# Substitutions in a minibinder against a halobacterial metal-dependent transcriptional regulator

The target is a metal-dependent transcriptional regulator from Halobacteria, possibly just one domain of it.

Target sequence: MSGAAQYLLAVYILDHRDDEPVRTSDVADTLDRSPGTVTETFQRLDADGLVEYEAYEGVTLTDAGRERATELHEAYVALSWFFRRVLELDDYEAEAMELAGLVSPDVAERLADTLLAETDAPSPADSESASEGSDEERR

Starting binder: VKKKKEKRRKRLEFIKRIFSKIKKIVEELIKKNKNGGDDEEDKEFLFLLSILMKKLMKYFEKNA

Folding the sequences together gives this model.
């Protein structure tokens, strides 16, 4: 059930406000899925206890759903960083979201640790500065 | 114009270093697996690294 992971991750990423349900249409747009498919998946996740789905309101993560989504988000962050900074993919969020659902959190964390070691190894903050230096500076 | 060329060259050098490091890690994991290691995590990591190497190869093809 790799599709369910992407839905949990999307809800986690879109959840910006306390107690505000994430709209089905926003998830459909994020994942490029039909609203009907999103609704069916949320109904299944609700039955599994991972979300609370309310027709016309949207979806919220349960404690169990949030725990799983947090792990998926760690993988997503590492993959998104790689696709954005290294490959400069325009569609880096979609690419990262696809792969985050396919690998375990432990493997994704291992990748993140490996890639951070390659970006001026001992200084992640310096890596952030180097990234800024790649942008045009006007003086 | 010149700043854009220099930025592209520096990014390509960075990507080549990342590719080289990933290739080295893949080779080390293959050796570890050959020496009797059947680590499920190592197999998943190899799978992820192979996908990333394919995406890097596409990047080089488009930027050649």
């Amino acid at each position: 059930m790799s599709g369910a992971a992407q839905y949990l991750l999307a809800v986690y990423i879109l959840d910006h406000r306390d107690d505000e349900p994430v709209r089905t249409s926003d998830v459909a747009d994020t994942l490029d899925r039909s609203p009907g498919t999103v609704t069916e998946t949320f109904q299944r996740l609700d039955a599994d206890g991972l979300v609370e789905y309310e027709a016309y309101e949207g979806v919220t993560l349960t404690d169990a759903g949030r725990e799983r989504a947090t792990e998926l988000h760690e993988a997503y962050v590492a993959l998104s960083w790689f696709f954005r900074r290294v490959l400069e993919l325009d569609d880096y969020e979609a690419e990262a979201m696809e792969l985050a659902g396919l690998v375990s959190p432990d493997v994704a964390e291992r990748l993140a640790d490996t890639l951070l070691a390659e970006t001026d190894a001992p200084s992640p903050a310096d890596s952030e500065s180097a990234s800024e230096g790649s942008d045009e500076e006007r003086r | 114009v010149k700043k854009k060329k220099e930025k592209r060259r520096k990014r390509l050098e960075f990507i080549k270093r990342i590719f080289s490091k990933i290739k080295k890690i893949v080779e080390e994991l293959i050796k570890k697996n050959k020496n009797g290691g059947d680590d499920e995590e190592d197999k998943e990591f190899l799978f992820l690294l192979s996908i990333l190497m394919k995406k890097l190869m596409k990047y080089f093809e488009k930027n050649a």

All structures and outcomes here are computed predictions, not assay measurements.

## E44N

The E44N mutant is predicted to engage the target more strongly than the starting design, and becomes the incumbent. The starting binder has no reliable pose. In the mutant, N44 on binder helix 2 hydrogen-bonds to the backbone of target L102 and S104 and rests against V103 and V107. A short, neutral amide can donate hydrogen bonds, and probably sits more comfortably by these nonpolar residues than glutamate does.

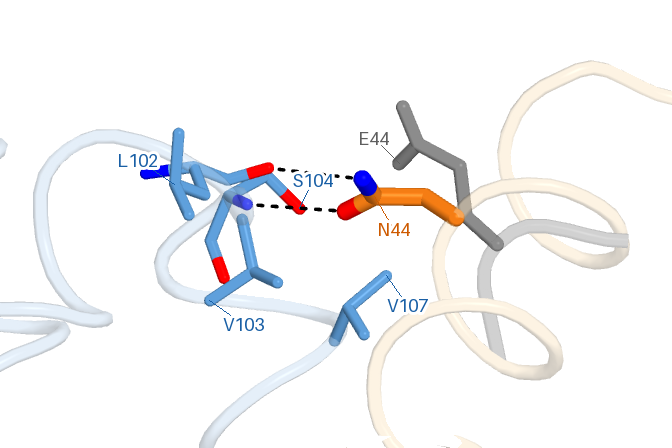
E44N near target L102, V103, S104 and V107, with the old side chain gray, the new one orange and target residues blue. Throughout, dashed lines are the polar contacts of just the one model drawn; a bond that most other predictions lack is treated as absent in the text.

## L48T

With L48T, the binder's predicted binding ends up much worse, and the incumbent stays. L48, on helix 2, lies against target L99, V103, V107 and L111, whereas the mutant cannot be placed with confidence. Threonine is shorter and partly polar, so it likely leaves this hydrophobic patch poorly filled.

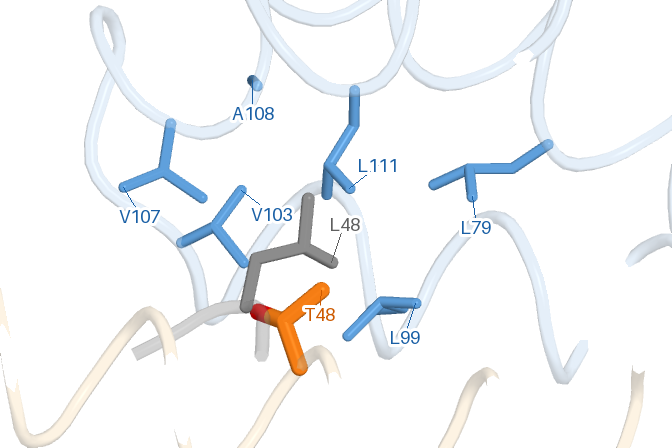
L48T among target L79, L99, V103, V107 and L111.

## F14D + L48D

The modelled effect of F14D + L48D on binding is a large reduction, so neither is kept. F14, on helix 1, contacts target V86 and T119, and L48 covers the hydrophobic patch. With both replaced, no dependable pose remains. Burying a carboxylate at 48 should be costly, although the two effects cannot be separated.

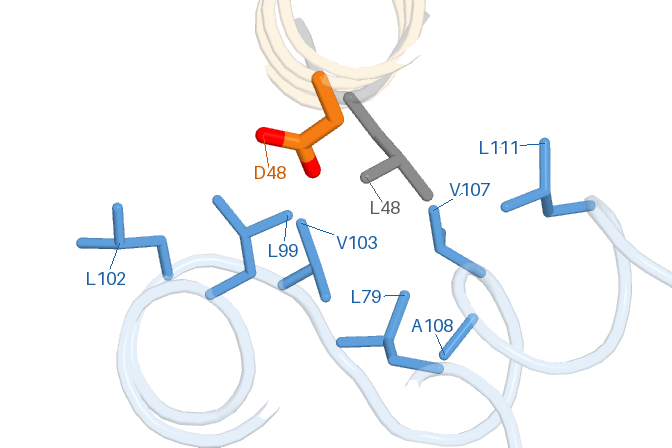
L48D laid onto the earlier pose, near target L99, V103, V107 and L111.

## F45V

The F45V mutant is expected to engage the target far less strongly than the incumbent, and is dropped. The ring of F45, on helix 2, lies across target V107, R110 and L111. Valine is also hydrophobic but probably too short to span them, and the pose becomes uncertain.

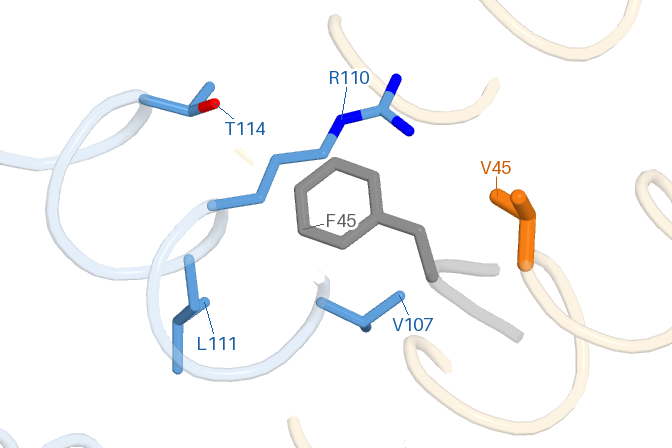
F45V laid onto the earlier pose, near target V107, R110, L111 and T114.

## I22L + I25K

With I22L + I25K, computed binding stays about the same, and the incumbent is retained. On helix 1, I22 has no consistent contact, while L22 grazes target F82 and T114. Position 25 only brushes T114, as either isoleucine or lysine. Binder I18 picks up a contact with target V86. Both substituted positions seem peripheral enough to tolerate these changes.

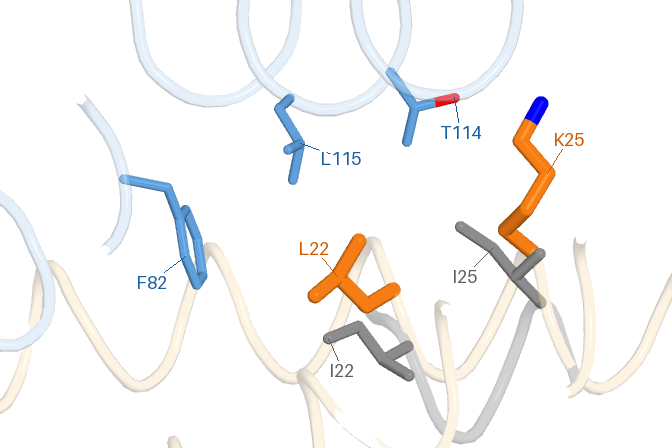
I22L + I25K near target F82, T114 and L115.

## E41R

The predicted effect of E41R on binding is a reduction, and it is discarded. E41, on helix 2, only skims target V107 and R110, yet the arginine mutant has no trustworthy pose. A long, positive side chain may be unwelcome so close to R110.

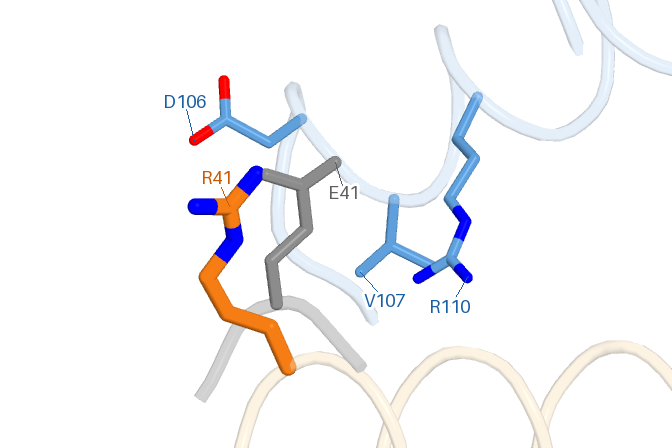
E41R near target D106, V107 and R110.

## E41D

The E41D mutant is modelled to engage the target about as strongly as the incumbent, which keeps its place. D41 makes fuller contact with target V107 than E41 does, but lies near the like charge of D106. Elsewhere, binder K21 gains a hydrogen bond to the backbone of target T114. The gains and the repulsion may roughly cancel.

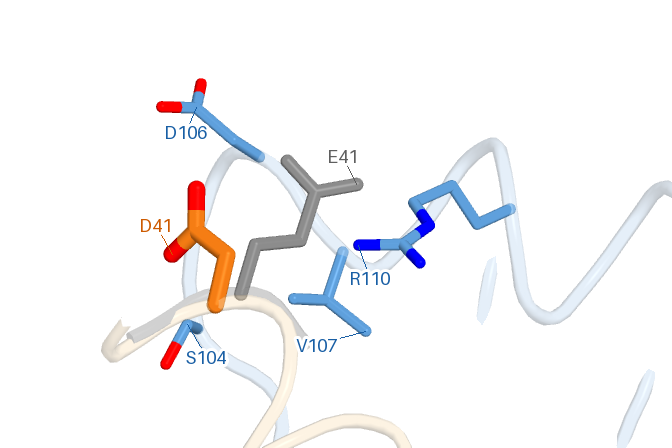
E41D near target D106, V107 and R110, with the old binder laid onto the new pose.

## K21E + L48F

With K21E + L48F, predicted binding ends up far worse, and both are set aside. K21, on helix 1, forms a salt bridge with target E118, and L48 sits on L99, V103, V107 and L111. The mutant has no reliable placement. Glutamate could repel E118 and phenylalanine could crowd the patch, and either might account for the loss.

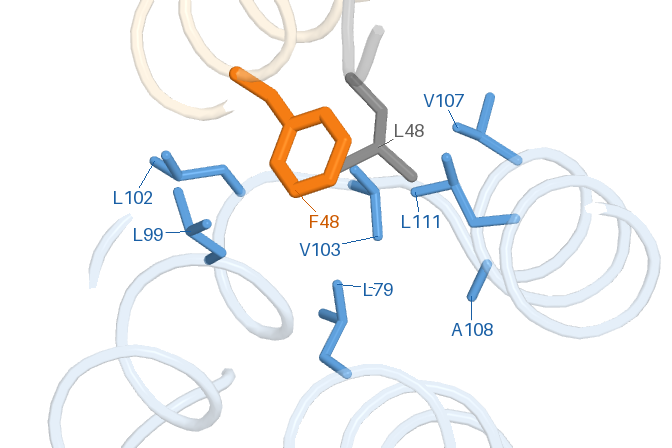
L48F among target L99, L102, V103, V107 and L111.

## I18Y

The computed effect of I18Y on binding is an improvement, making this the new incumbent. I18, on helix 1, contacts only target F82. Y18 reaches W81, F82, V86 and L115, and hydrogen-bonds to the L115 backbone. Its ring appears to fill a broad nonpolar site while its hydroxyl finds a polar partner. Binder Y59 also gains a hydrogen bond to target E88, while binder F14 loses contact with target T119, as does binder N44 with target V103.

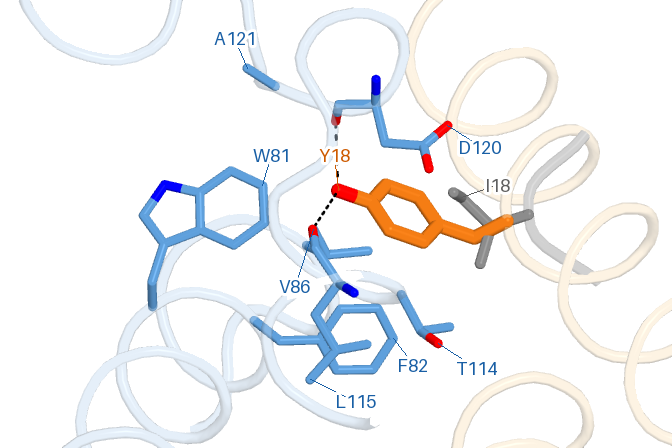
I18Y near target W81, F82, V86 and L115, with the old binder laid onto the new pose.

## D42Q

The D42Q mutant is predicted to engage the target much less strongly than the incumbent, and goes no further. D42, on helix 2, forms a salt bridge with target R110. Neutral glutamine cannot reproduce that charge pair, and the pose is no longer secure, suggesting that the bridge helps position the binder.

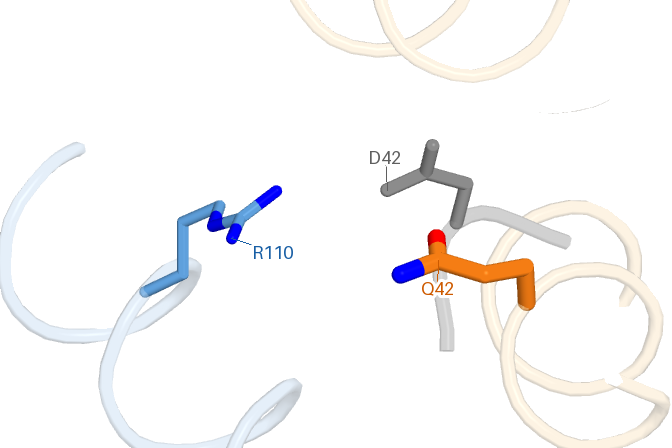
D42Q beside target R110.

## F14T + Y59Q

With F14T + Y59Q, modelled binding ends up better, and the pair is carried forward. F14 lies against target V86, A121 and P122, whereas T14 just grazes V86 and D120. On helix 2, Y59 contacts target L87 and hydrogen-bonds to E88, while Q59 rests on L87 and L89. Binder I15 also loses contact with target V86. These mostly reduced contacts do not explain the gain, and neither substitution can be credited alone.

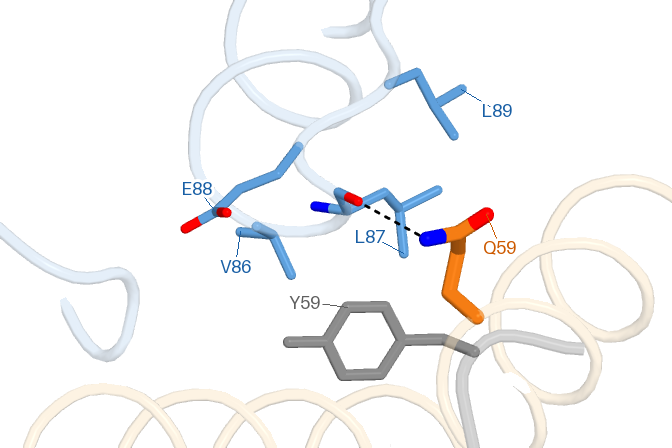
Y59Q near target V86, L87, E88 and L89.

## K7R + E41L + F45Y

The expected effect of K7R + E41L + F45Y on binding is a reduction, so the incumbent stands. Position 7, on helix 1, has no lasting target contact in either form. L41 keeps contact with target V107 and replaces the repulsion from D106 with packing. Y45 retains V107, R110 and L111, adding hydrogen bonds to T114 and the R110 backbone. The contacts look favorable, so they do not account for the decline or identify its source.

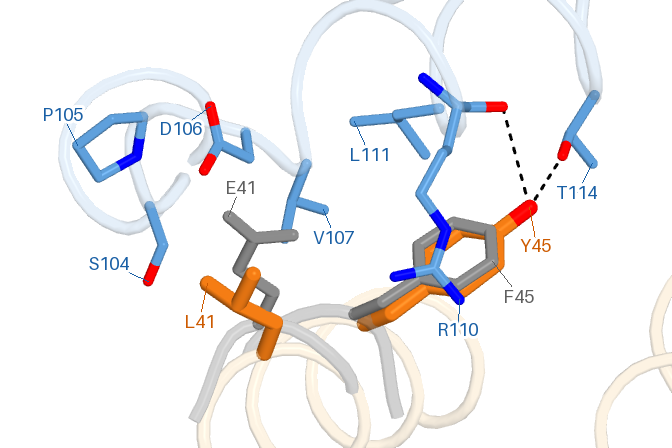
F45Y and E41L near target D106, V107, R110, L111 and T114.

## K21Y

The K21Y mutant is computed to engage the target less strongly than the incumbent, and is not adopted. Like K21, Y21 touches target T114 and hydrogen-bonds to its backbone, and it also reaches E118. Binder R17 gains a salt bridge to target E118, and binder E41 now contacts target D106. However, binder Y18 trades its packing and hydrogen bond with target L115 for contact with E118. The added ring may disturb Y18 at a cost the new contacts cannot repay.

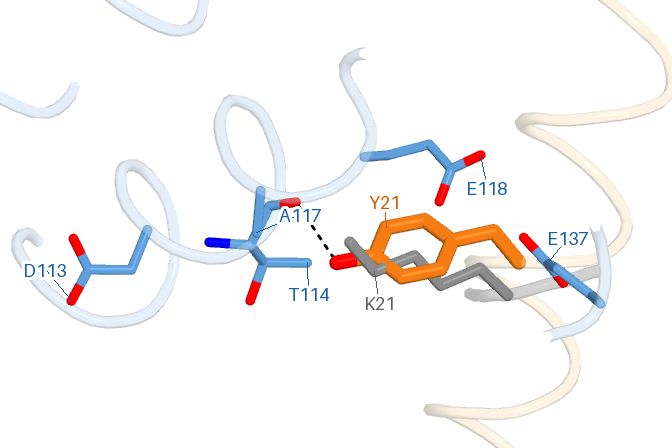
K21Y near target D113, T114, A117 and E118.

## R11A + N33E + G37E

With R11A + N33E + G37E, predicted binding ends up better, and this mutant becomes the incumbent. R11, on helix 1, forms a salt bridge with target E88 that alanine gives up. Positions 33, on helix 1, and 37, in the loop, have no steady target contacts before or after. The contacts offer no explanation. All three substitutions lower the binder's positive charge, which might affect its fold, but none is tested alone.

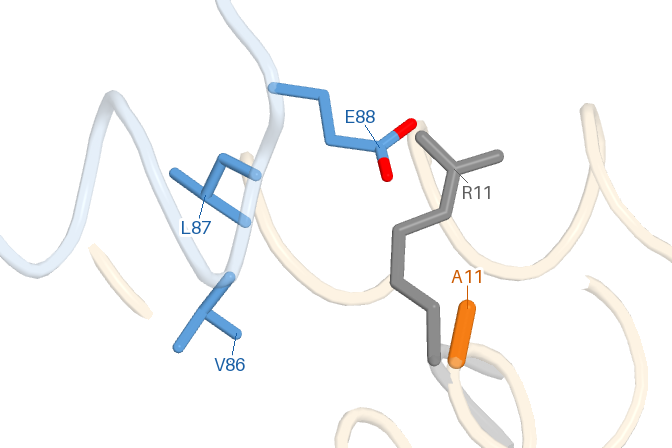
R11A near target V86, L87 and E88.

## I22V + L48K

The modelled effect of I22V + L48K on binding is a steep reduction, and the pair is rejected. I22 only brushes target T114 and L115, while L48 now sits on L99, L102 and V103. The mutant yields no convincing pose. A charge on the hydrophobic patch is the likelier cause, though I22V may contribute.

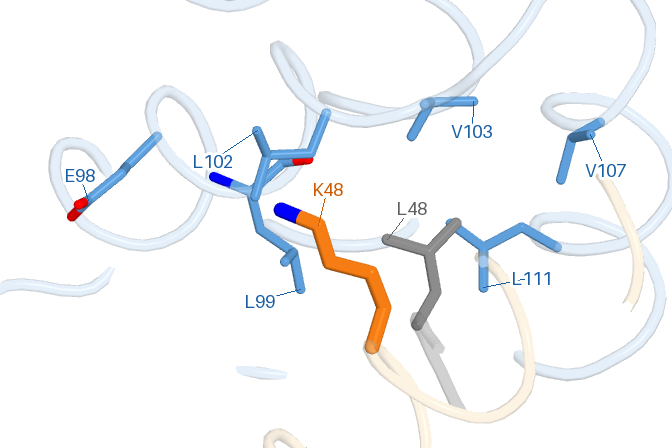
L48K laid onto the earlier pose, near target L99, L102, V103 and V107.

## L48R + K55R + Q59N

The L48R + K55R + Q59N mutant is expected to engage the target far less strongly than the incumbent, and is left behind. Along helix 2, L48 covers target L99, L102 and V103. K55 lies over target F83 and L87 and forms a salt bridge with E95, while Q59 touches L87 and hydrogen-bonds to its backbone. The mutant's placement is unresolved. Losing L48 fits the other results at that position, but the shares of K55R and Q59N are unknown.

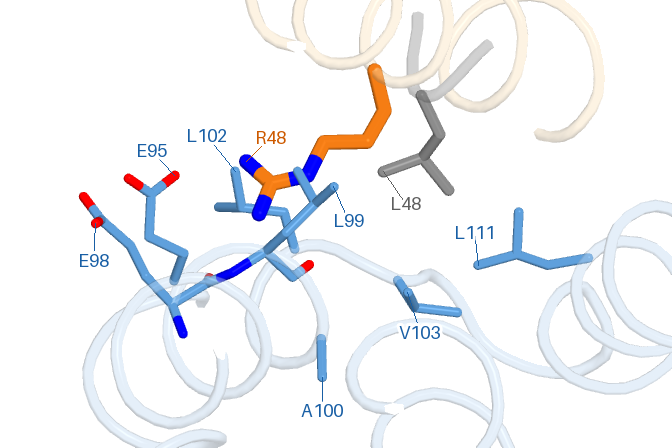
L48R laid onto the earlier pose, near target E98, L99, L102 and V103.

## Y18V

With Y18V, computed binding ends up much worse, so tyrosine stays. V18 contacts only target F82 and E118, losing W81, V86, L115 and the backbone hydrogen bond. Binder K21 also leaves target T114 for a salt bridge with E118. As with the original isoleucine, a small branched side chain seems unable to span the site that tyrosine fills.

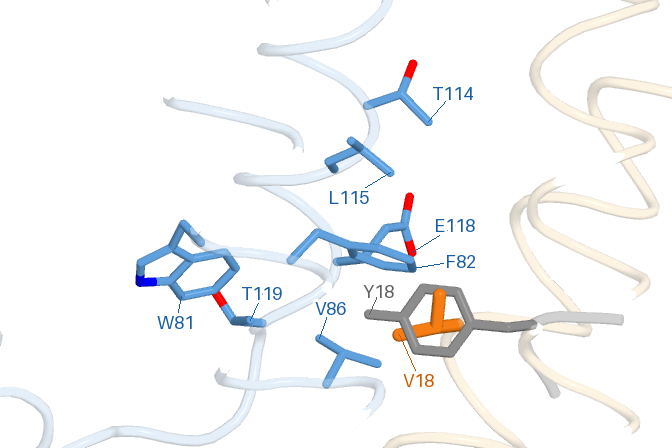
Y18V near target W81, F82, V86, L115 and E118.

## L49F

The predicted effect of L49F on binding is a large reduction, and the incumbent is unchanged. L49, on helix 2, makes only glancing contact with target L111 and T114, yet the mutant lacks a settled pose. Those light contacts explain little, though the larger ring may crowd the interface or the binder's own helices.

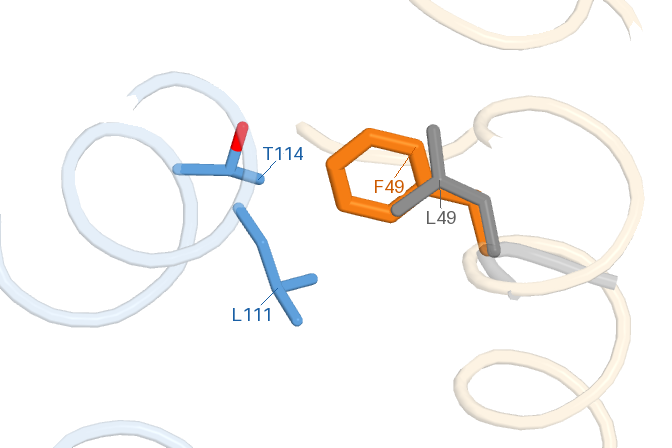
L49F laid onto the earlier pose, near target L111 and T114.

## The final design and what the target favors

The best design carries R11A + F14T + I18Y + N33E + G37E + E44N + Y59Q. It has a confidently modelled interface and is predicted to bind far better than the start.

Final binder: VKKKKEKRRKALETIKRYFSKIKKIVEELIKKEKNGEDDEEDKNFLFLLSILMKKLMKQFEKNA

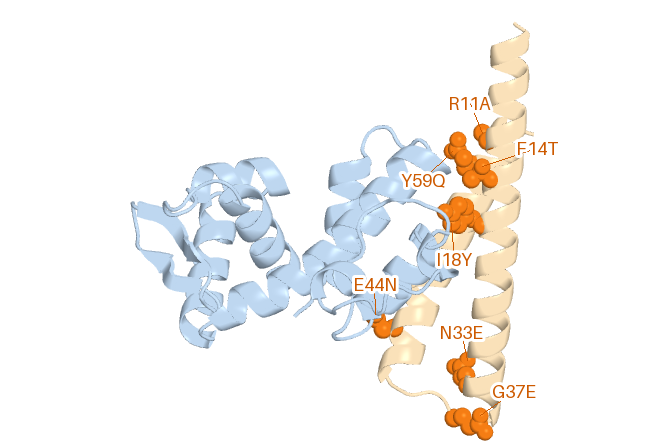
The whole final complex, with the target pale blue, the binder pale orange and side chains that differ from the start as orange spheres.

The predictions favor a hydrophobic face on binder helix 2, with F45 across target V107, R110 and L111, and L48 on L99, L102 and V103. Binder F47, I51, L52 and L56 extend that face over target L102, L99, L79, F82, F83, L87 and L115, although they are never varied. On helix 1, tyrosine at 18 is preferred, covering target W81, F82, V86 and L115 and bonding to the L115 backbone.

Around this core, the models favor a neutral amide at binder 44 for target L102 and S104, an acid at 42 for R110, and lysine at 21 by T114. Binder K55 pairs with target E95 and Q59 bonds to the L87 backbone, though neither is tested alone. Position 41 accepts either acid, and 22 and 25 tolerate modest change.

The predictions argue against shrinking binder 18 or 45, neutralizing 42, putting arginine at 41, or adding a ring at 21 or 49. They also favor keeping leucine at 48, since every mutant that replaces it fares far worse, although only threonine is tried by itself.